The target is a DUF695 domain-containing protein from Gammaproteobacteria.

Target sequence: MLRVILFTGILLITASTHAEKRMEVLRDIINSDQWAVAEGTHNDLPLMIRFRNKLSKDSSISNHPQLIRIYWDYSPHESGMPSTDDSQSMEVFENRLVDALETDLSGVLAAAITTNGYREWVWYCVSTEVFAESLHNMPQETEPYPIEIEAESDPEWDYFFSQVRPE

Starting nanobody (VHH), numbered sequentially along the chain: QVQLVESGGGLVQAGGSLRLSCAASGSNSRVLDEGWYRQAPGKQRELVATITGGGITNYADSVKGRFTISRDNAKNTVYLQMNSLKPEDTAVYYCRHEVILGGVRIFYWGQGTQVTVSS

Predicted structure:
């Protein structure tokens, strides 16, 4: 059973060329900062998905064809969820990366999935090269972030819309 | 930007052979470790074979002696030669490249190529 929680904000959209219109819509969605939370189970373990509920194939897919999936392994409680300390560390990482990528629309954070000892961030970026540069140049910790990064081409955002986003 | 293009899949009878190719495009990419993985319906993706930047190979027990991974550095292409194919080899085969890009380690995945082995 999925439960969805919404957070709000509204921006006006102006008409323009197809590419310019999609970029304006995407910027408005990011600026509105509207997220939903879905809770469920996967293989009898708790699963939580936090996702941008305003993204759509018609209006959000822009010049962001690169799917970047970032994995952070944590030691789960019996619930499969992270400790407060792990949650705080992952939040710092997420906020730094959002600042590095979303300010100029180099990337869009579509979702964060938490289950069974890992968190996965679902990013769509203009290129993997831009993503890597932004991650390298953003604030770092004394030790490297405990992440593994996967990249693939997904110009239609099929992973997000078909596998991650709840109905 | 690195793109992986897989080819060579198809339908083949048991005992037959196929050669998969994974060509990396996007010039100036430095590829370190490469590998082939497969996923059958209803199963988890599993490692099939790997080759390091230095040419060291490793194979899953289920394919050892039948499959050979190799690389052509001039073509930026990794191959999987599959001999003595069995119906249980039926799966979507994915290539993966480990790349260092601006000091960041990234694993690229291809879109996959279907291999179907009929009895």
């Amino acid at each position: 059973m999925l439960r969805v929680i919404l957070f709000t904000g509204i921006l006006l959209i102006t008409a323009s060329t197809h590419a310019e219109k999609r970029m304006e819509v995407l910027r408005d969605i990011i600026n509105s900062d509207q997220w939903a939370v879905a809770e469920g189970t996967h293989n009898d373990l708790p699963l939580m998905i936090r996702f941008r509920n305003k993204l759509s194939k018609d209006s959000s897919i822009s010049n962001h064809p690169q799917l970047i999936r970032i994995y952070w392994d944590y030691s789960p409680h019996e619930s499969g969820m992270p400790s407060t300390d792990d949650s705080q560390s992952m939040e710092v990482f997420e906020n730094r990366l959002v600042d590095a990528l979303e300010t100029d629309l180099s990337g869009v954070l579509a979702a964060a999935i938490t289950t069974n000892g890992y968190r996965e961030w679902v990013w769509y970026c203009v290129s993997t090269e831009v993503f890597a540069e932004s991650l390298h140049n953003m604030p770092q910790e004394t030790e490297p972030y405990p992440i593994e990064i996967e990249a693939e081409s997904d110009p239609e955002w099929d992973y997000f819309f078909s596998q991650v986003r709840p109905e | 930007q690195v793109q992986l293009v897989e080819s060579g899949g198809g339908l083949v009878q048991a005992g037959g052979s196929l050669r998969l190719s994974c060509a990396a495009s996007g010039s100036n990419s430095r590829v370190l470790d490469e590998g082939w993985y497969r996923q059958a319906p209803g199963k988890q993706r599993e490692l099939v074979a790997t080759i390091t930047g230095g040419g060291i190979t490793n194979y899953a027990d289920s394919v050892k002696g039948r499959f050979t991974i190799s690389r052509d550095n001039a073509k930026n292409t990794v191959y999987l030669q599959m001999n003595s194919l069995k119906p249980e080899d039926t799966a979507v085969y994915y290539c993966r490249h480990e790349v260092i890009l601006g000091g960041v380690r990234i694993f690229y995945w291809g879109q996959g190529t279907q291999v179907t082995v009929s009895s």

All structures and binding changes here are computed predictions, not lab measurements.

## Trial 1: Gly102Arg + Ile106Leu

Both mutations are in the binder's CDR3. Gly102 only grazes the target's His136, while Ile106 rests against Thr128 on a target helix and Ile149 on a target strand. Carrying both, the binder is predicted to attach more firmly, and this becomes the working design.

Arg102 forms a salt bridge with the target's Glu129 and lies against Ala132 and Glu133. Leu106 keeps isoleucine's partners, and the binder's Gln1 gains a hydrogen bond to target Thr128. Giving position 102 a side chain that reaches the acidic helix face is a plausible explanation, but neither mutation is tested alone.

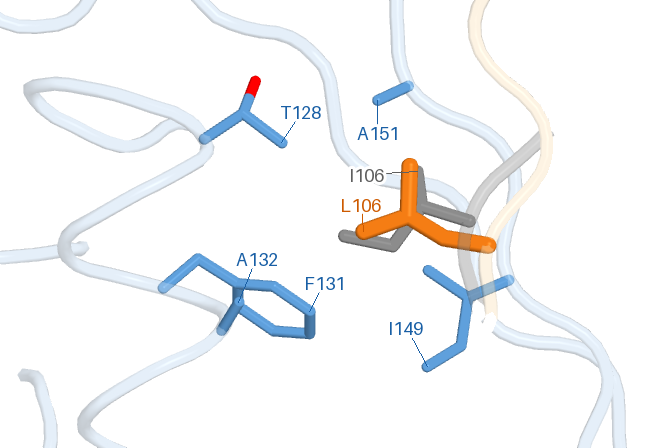
Ile106Leu beside target Thr128 and Ile149, with the old side chain in gray, the new one in orange and target residues in blue. In every panel, a dashed line is a polar contact in that particular model; the text follows the consensus of the predictions, so the two can differ.

## Trial 2: Leu101Met

Leu101, in CDR3, sits against Thr128, Glu129 and Ala132 of the target helix. With the working design as the baseline, methionine lowers predicted affinity, so leucine stays.

Met101 touches the same residues. Elsewhere, the binder's Arg102 gains a backbone hydrogen bond with target His136, and its Gln1 stops leaning on target Gln66. A longer, more flexible side chain may fit this surface less snugly than a branched one.

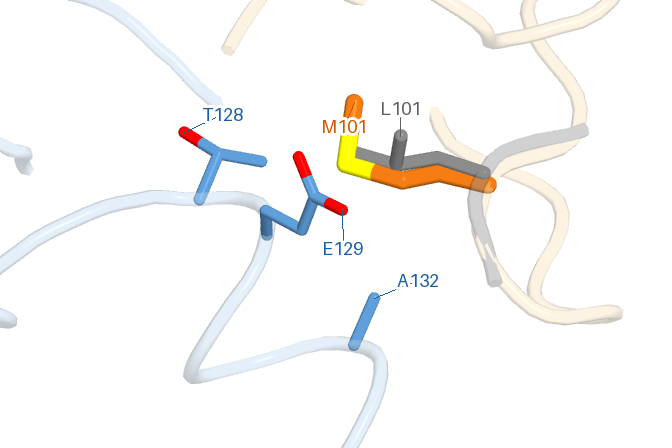
Leu101Met with target Thr128, Glu129 and Ala132.

## Trial 3: Ser27Tyr + Tyr108Glu

Ser27, in CDR1, just brushes the target's Glu129. Tyr108, in CDR3, hydrogen-bonds to target Gln66 and covers Thr128 and Ala151. The predicted call for the pair is no real difference, and neither is kept.

Tyr27 remains peripheral. Glu108 loses the hydrogen bond and hardly reaches Thr128 and Ala151, while the binder's Trp109 gains a hydrogen bond to target Glu150. The ring at 108 seems dispensable in this combination, though compensation could be masking a cost.

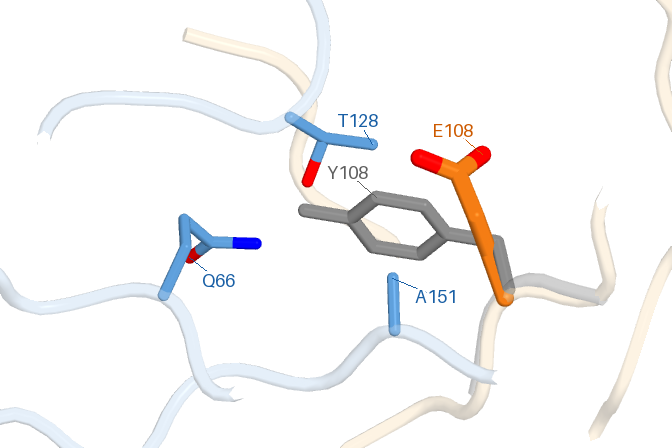
Tyr108Glu with target Gln66, Thr128 and Ala151.

## Trial 4: Leu101His

This mutation replaces the CDR3 leucine lying on the target's Thr128, Glu129 and Ala132. With histidine there, the binder is predicted to attach far less firmly, and the mutation is dropped.

The variant cannot be placed reliably on the target, so there are no new contacts to read. A rigid, polar ring probably suits the small methyl-bearing patch of Thr128 and Ala132 poorly.

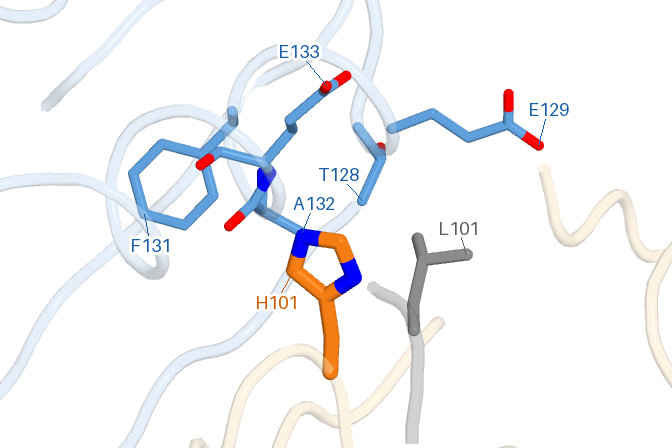
Leu101His laid onto the earlier design's pose, near target Thr128, Glu129 and Ala132.

## Trial 5: Thr57Ile + Phe107Tyr

Thr57, in CDR2, has no consistent contact with the target. Phe107, in CDR3, lies against target Glu148, and its backbone hydrogen-bonds to the backbone of Ile149 and Ala151, as paired strands do. Relative to the working design, the pair raises predicted affinity, and both are carried forward.

Ile57 also stays clear of the target. Tyr107 preserves the backbone pairing and now touches Glu150 as well as Glu148. A ring with a polar tip may suit these glutamates better, although an indirect contribution from Ile57 cannot be excluded.

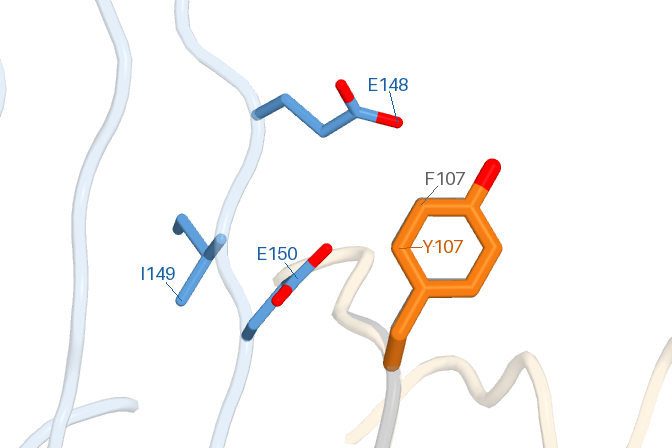
Phe107Tyr with target Glu148, Ile149 and Glu150.

## Trial 6: Arg105Lys + Tyr108Phe

In CDR3, Arg105 skims the target's Ile149, and Tyr108 rests on Thr128 and Ala151. The predicted call is worse, so the working design is unchanged.

Lys105 and Phe108 keep those contacts, but their neighbors shift. The binder's Leu106 trades target Thr128 for Phe131, its Gln1 no longer rests on Thr128, and its Val104 leaves His136. Even conservative swaps may alter how the loop sits, though the cost cannot be assigned to either one.

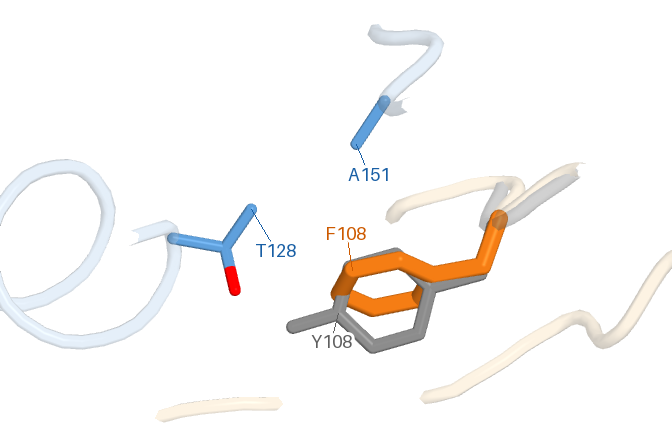
Tyr108Phe with target Thr128 and Ala151.

## Trial 7: Gly53Ser

Gly53 is in CDR2 and makes no lasting contact with the target. Carrying Gly53Ser, the binder is expected to attach about as firmly as before, and the mutation is not kept.

Ser53 does not engage the target either, which probably explains the result. The binder's Gln1 eases away from target Ser127 and Thr128 at no evident cost.

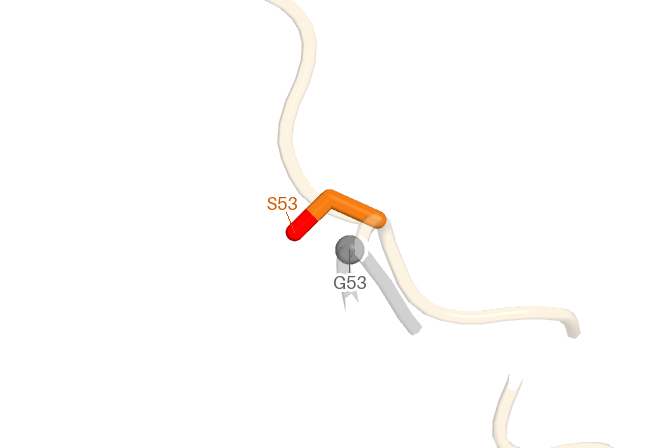
Gly53Ser, with no target residue close enough to draw.

## Trial 8: Arg105Tyr + Leu106Tyr

CDR3's Arg105 has only a glancing contact with target Ile149, whereas Leu106 sits between Thr128 and Ile149. Against the working design, the two tyrosines lower predicted affinity sharply, and both are discarded.

No dependable binding arrangement emerges. Crowding at 106, where the target's helix and strand meet, is a reasonable suspicion, but this trial cannot separate the mutations.

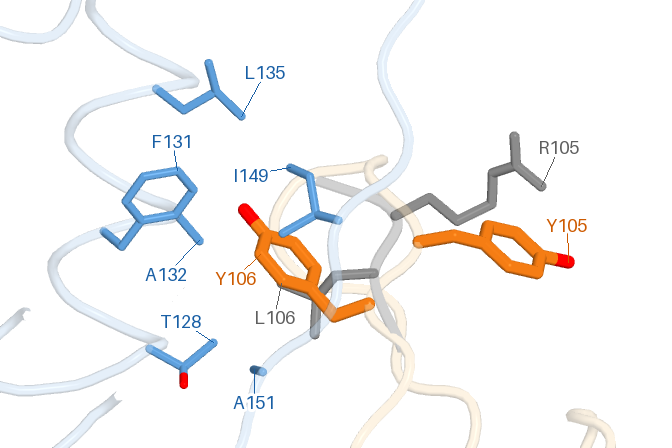
Arg105Tyr + Leu106Tyr, with target residues including Thr128, Phe131 and Ile149.

## Trial 9: Ser29Ala

Ser29, in CDR1, has no regular partner on the target. The predicted call is essentially no difference, and serine stays.

Ala29 is likewise out of contact, so the lost hydroxyl presumably does nothing for the interface.

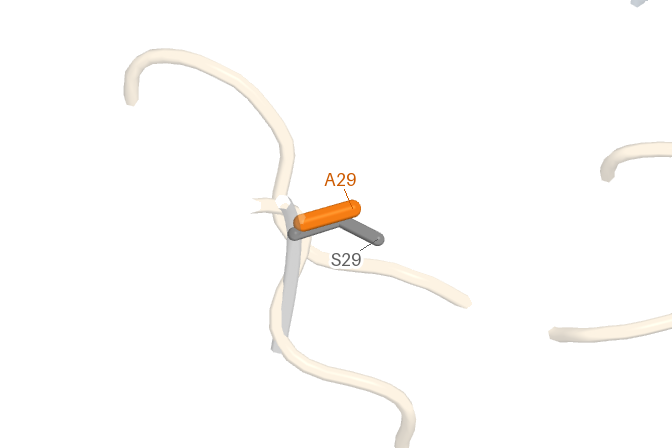
Ser29Ala, with no target residue near enough to be shown.

## Trial 10: Leu106Tyr

This time the CDR3 leucine between target Thr128 and Ile149 is changed alone. Carrying Leu106Tyr, the binder is predicted to attach much less firmly, so leucine is retained.

Tyr106 actually touches more of the target, adding Phe131 and Ala132. However, the binder's Val104 comes off target Ala132, its Gln1 off Thr128, and its Arg102 moves from Glu133 toward a hydrogen bond with His136. The larger ring seems to displace its neighbors, so extra contacts need not mean a better fit. This mutation could account for trial 8 by itself.

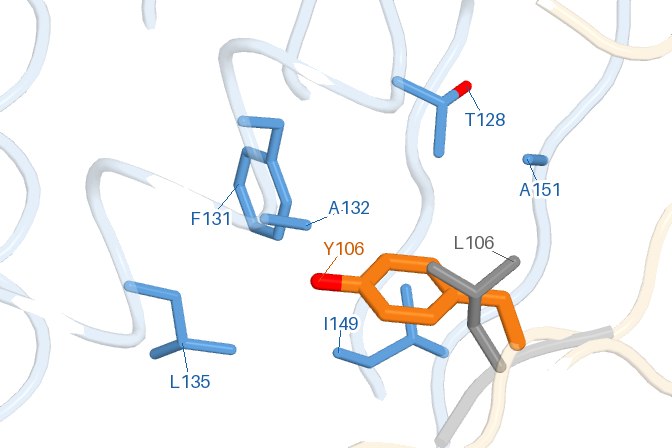
Leu106Tyr with target Thr128, Phe131, Ala132 and Ile149.

## Trial 11: Leu101Val

Here the CDR3 leucine on target Thr128, Glu129 and Ala132 is shortened. Valine keeps predicted affinity near the working design's baseline and is not adopted.

Val101 still meets Glu129 and Ala132 but misses Thr128. The binder's Leu106 also loses target Thr128, and its Val104 loses His136. Taken with methionine and histidine, this suggests that a compact, branched, nonpolar side chain matters more at 101 than full coverage.

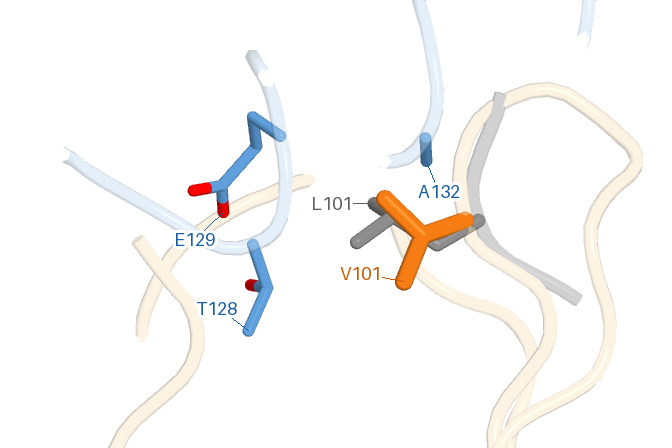
Leu101Val with target Thr128, Glu129 and Ala132.

## Trial 12: Leu106Trp

Tryptophan replaces the CDR3 leucine that contacts the target's Thr128 and Ile149. The predicted call is far worse, and the working design stands.

The modelled complex is too uncertain to interpret. Tryptophan is hydrophobic, so size and shape are the likely problem: this site accepts isoleucine and leucine but appears too tight for either large ring tried.

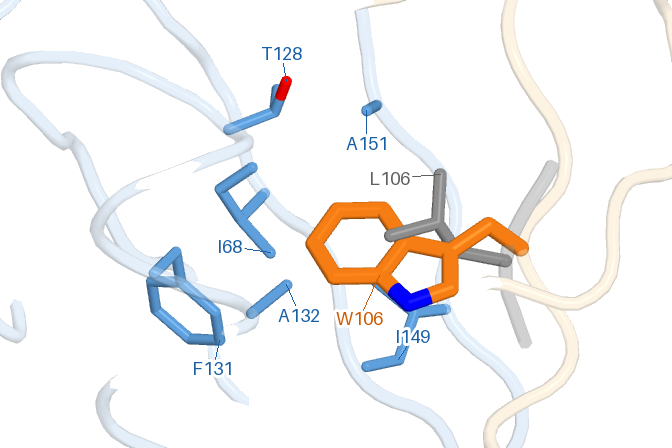
Leu106Trp among target residues including Thr128, Phe131, Ala132 and Ile149.

## Trial 13: Leu101Tyr + Gly103Met

Within CDR3, Leu101 rests on target Thr128, Glu129 and Ala132, and Gly103 lightly touches His136. Carrying both mutations, the binder is expected to attach far less firmly, and neither is kept.

The prediction does not settle on a trustworthy pose. A ring at 101 may clash, in line with the histidine result, and replacing glycine may restrict the loop's turn. Either could be responsible.

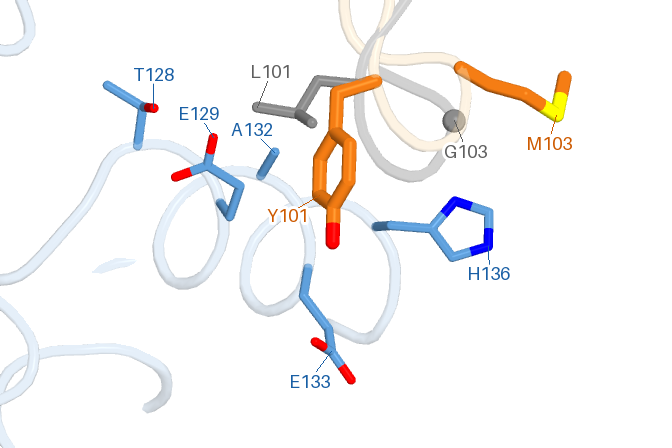
Leu101Tyr + Gly103Met with target Thr128, Glu129, Ala132, Glu133 and His136.

## Trial 14: Gly26Val + Tyr108Trp

Gly26, in CDR1, grazes target Glu129, while CDR3's Tyr108 lies on Thr128 and Ala151. Compared with the working design, the pair lowers predicted affinity and is set aside.

Val26 has no stable target contact, and Trp108 keeps tyrosine's partners. The binder's Gln1 loses its hydrogen bond and other contact with target Gln66, and also leaves Ser127. Added bulk at either position might push the N-terminus aside.

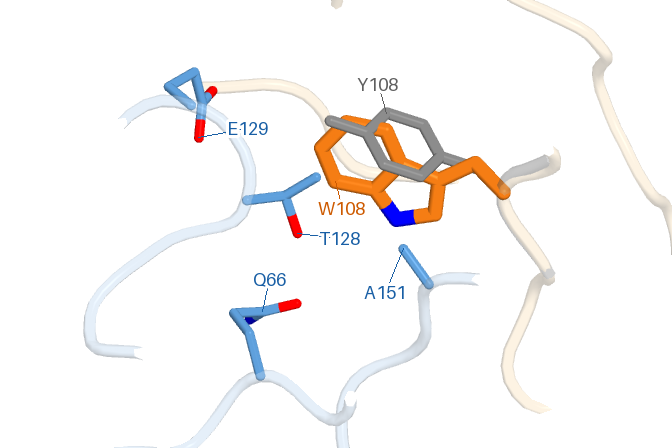
Tyr108Trp with target Gln66, Thr128, Glu129 and Ala151.

## Trial 15: Val99Ile

Val99 belongs to CDR3 but makes no sustained contact with the target. The predicted call is better, and Ile99 joins the working design.

Isoleucine does not engage the target either, and the only contact change is that the binder's Gln1 stops resting on target Thr128. The contacts do not explain the gain. The extra carbon might help support the loop from within, but that is conjecture.

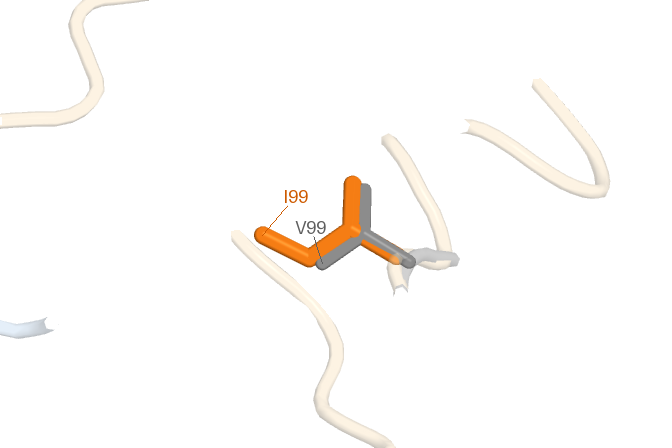
Val99Ile, with no target residue within drawing distance.

## Trial 16: Leu101His + Tyr108Gln

CDR3's Leu101 contacts target Thr128, Glu129 and Ala132. Tyr108 hydrogen-bonds to target Gln66 and lies across Thr128, Ala151 and Glu152. With both replaced, the binder is predicted to attach much less firmly, so the pair is dropped.

His101 loses Thr128, while Gln108 hydrogen-bonds to it and keeps only Ala151 of its other partners. The binder's Gln1 and Gln111 lose their hydrogen bonds to target Gln66 and Ser153, respectively, and its Arg102 shifts from Ala132 toward His136. Histidine alone caused a large predicted loss in trial 4, so this says little about Gln108.

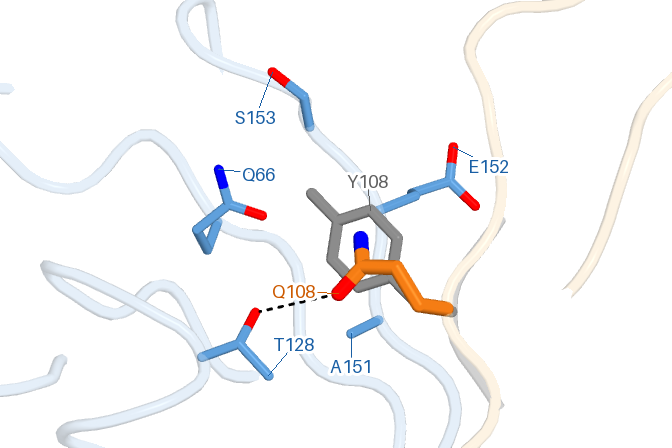
Tyr108Gln with target Gln66, Thr128, Ala151 and Glu152.

## Trial 17: Arg102Asn

In the working design, CDR3's Arg102 lies against target Ala132 and Glu133, and its salt bridge is now with Glu133. Asparagine leaves predicted affinity about at baseline, and arginine is retained.

Asn102 keeps contact with both residues and hydrogen-bonds to the backbone of target Glu129. The positive charge therefore seems optional when another polar side chain can reach the helix.

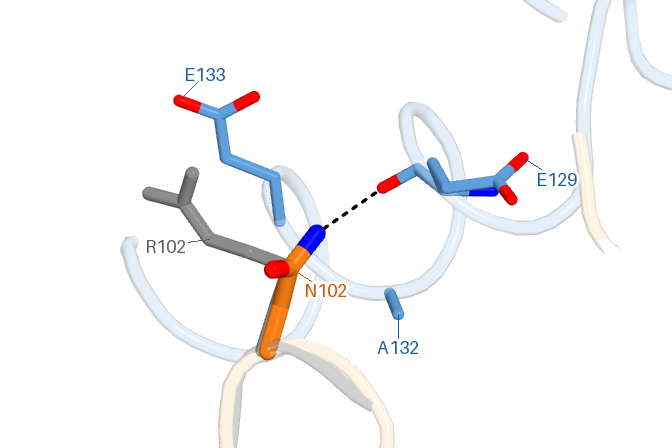
Arg102Asn with target Glu129, Ala132 and Glu133.

## The resulting design and the target's preferences

The best design overall carries Thr57Ile + Val99Ile + Gly102Arg + Ile106Leu + Phe107Tyr. It is predicted to bind far better than the starting nanobody, with a confidently modelled interface.

Final sequence: QVQLVESGGGLVQAGGSLRLSCAASGSNSRVLDEGWYRQAPGKQRELVATITGGGIINYADSVKGRFTISRDNAKNTVYLQMNSLKPEDTAVYYCRHEIILRGVRLYYWGQGTQVTVSS

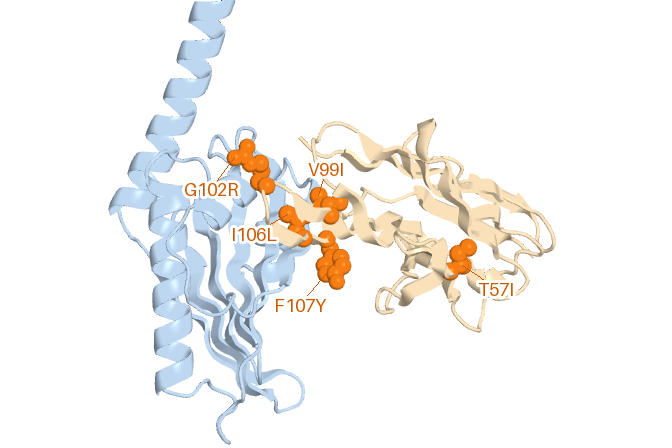
The whole final complex, with the target in pale blue, the binder in pale orange and side chains that differ from the start as orange spheres.

The predictions favor a CDR3 that covers the target's helix from Thr128 to His136 while pairing with its strand around Ile149 and Ala151. On the helix side, binder position 101 prefers a branched aliphatic residue, leucine or valine. Position 102 does well with a polar side chain, arginine or asparagine, and Val104, never varied, covers target Ala132, Leu135 and His136. Between helix and strand, binder position 106 favors leucine or the original isoleucine.

On the strand side, the binder's Tyr107 and Trp109 supply backbone hydrogen bonds, with the Tyr107 ring beside target Glu148 and Glu150. The framework's Gln1 and Gln111 add hydrogen bonds at the edges. Tyrosine is a sensible default at binder position 108, though it was only ever changed alongside another residue. Isoleucine is favored at 99 despite making no steady target contact, while the small changes at 29 and 53 make little difference.

Above all, the predictions argue against tyrosine or tryptophan at binder position 106 and histidine at 101. Methionine at 101 carries a smaller cost, and tyrosine there is suspect. At these two positions, a compact nonpolar fit appears to count for more than added bulk.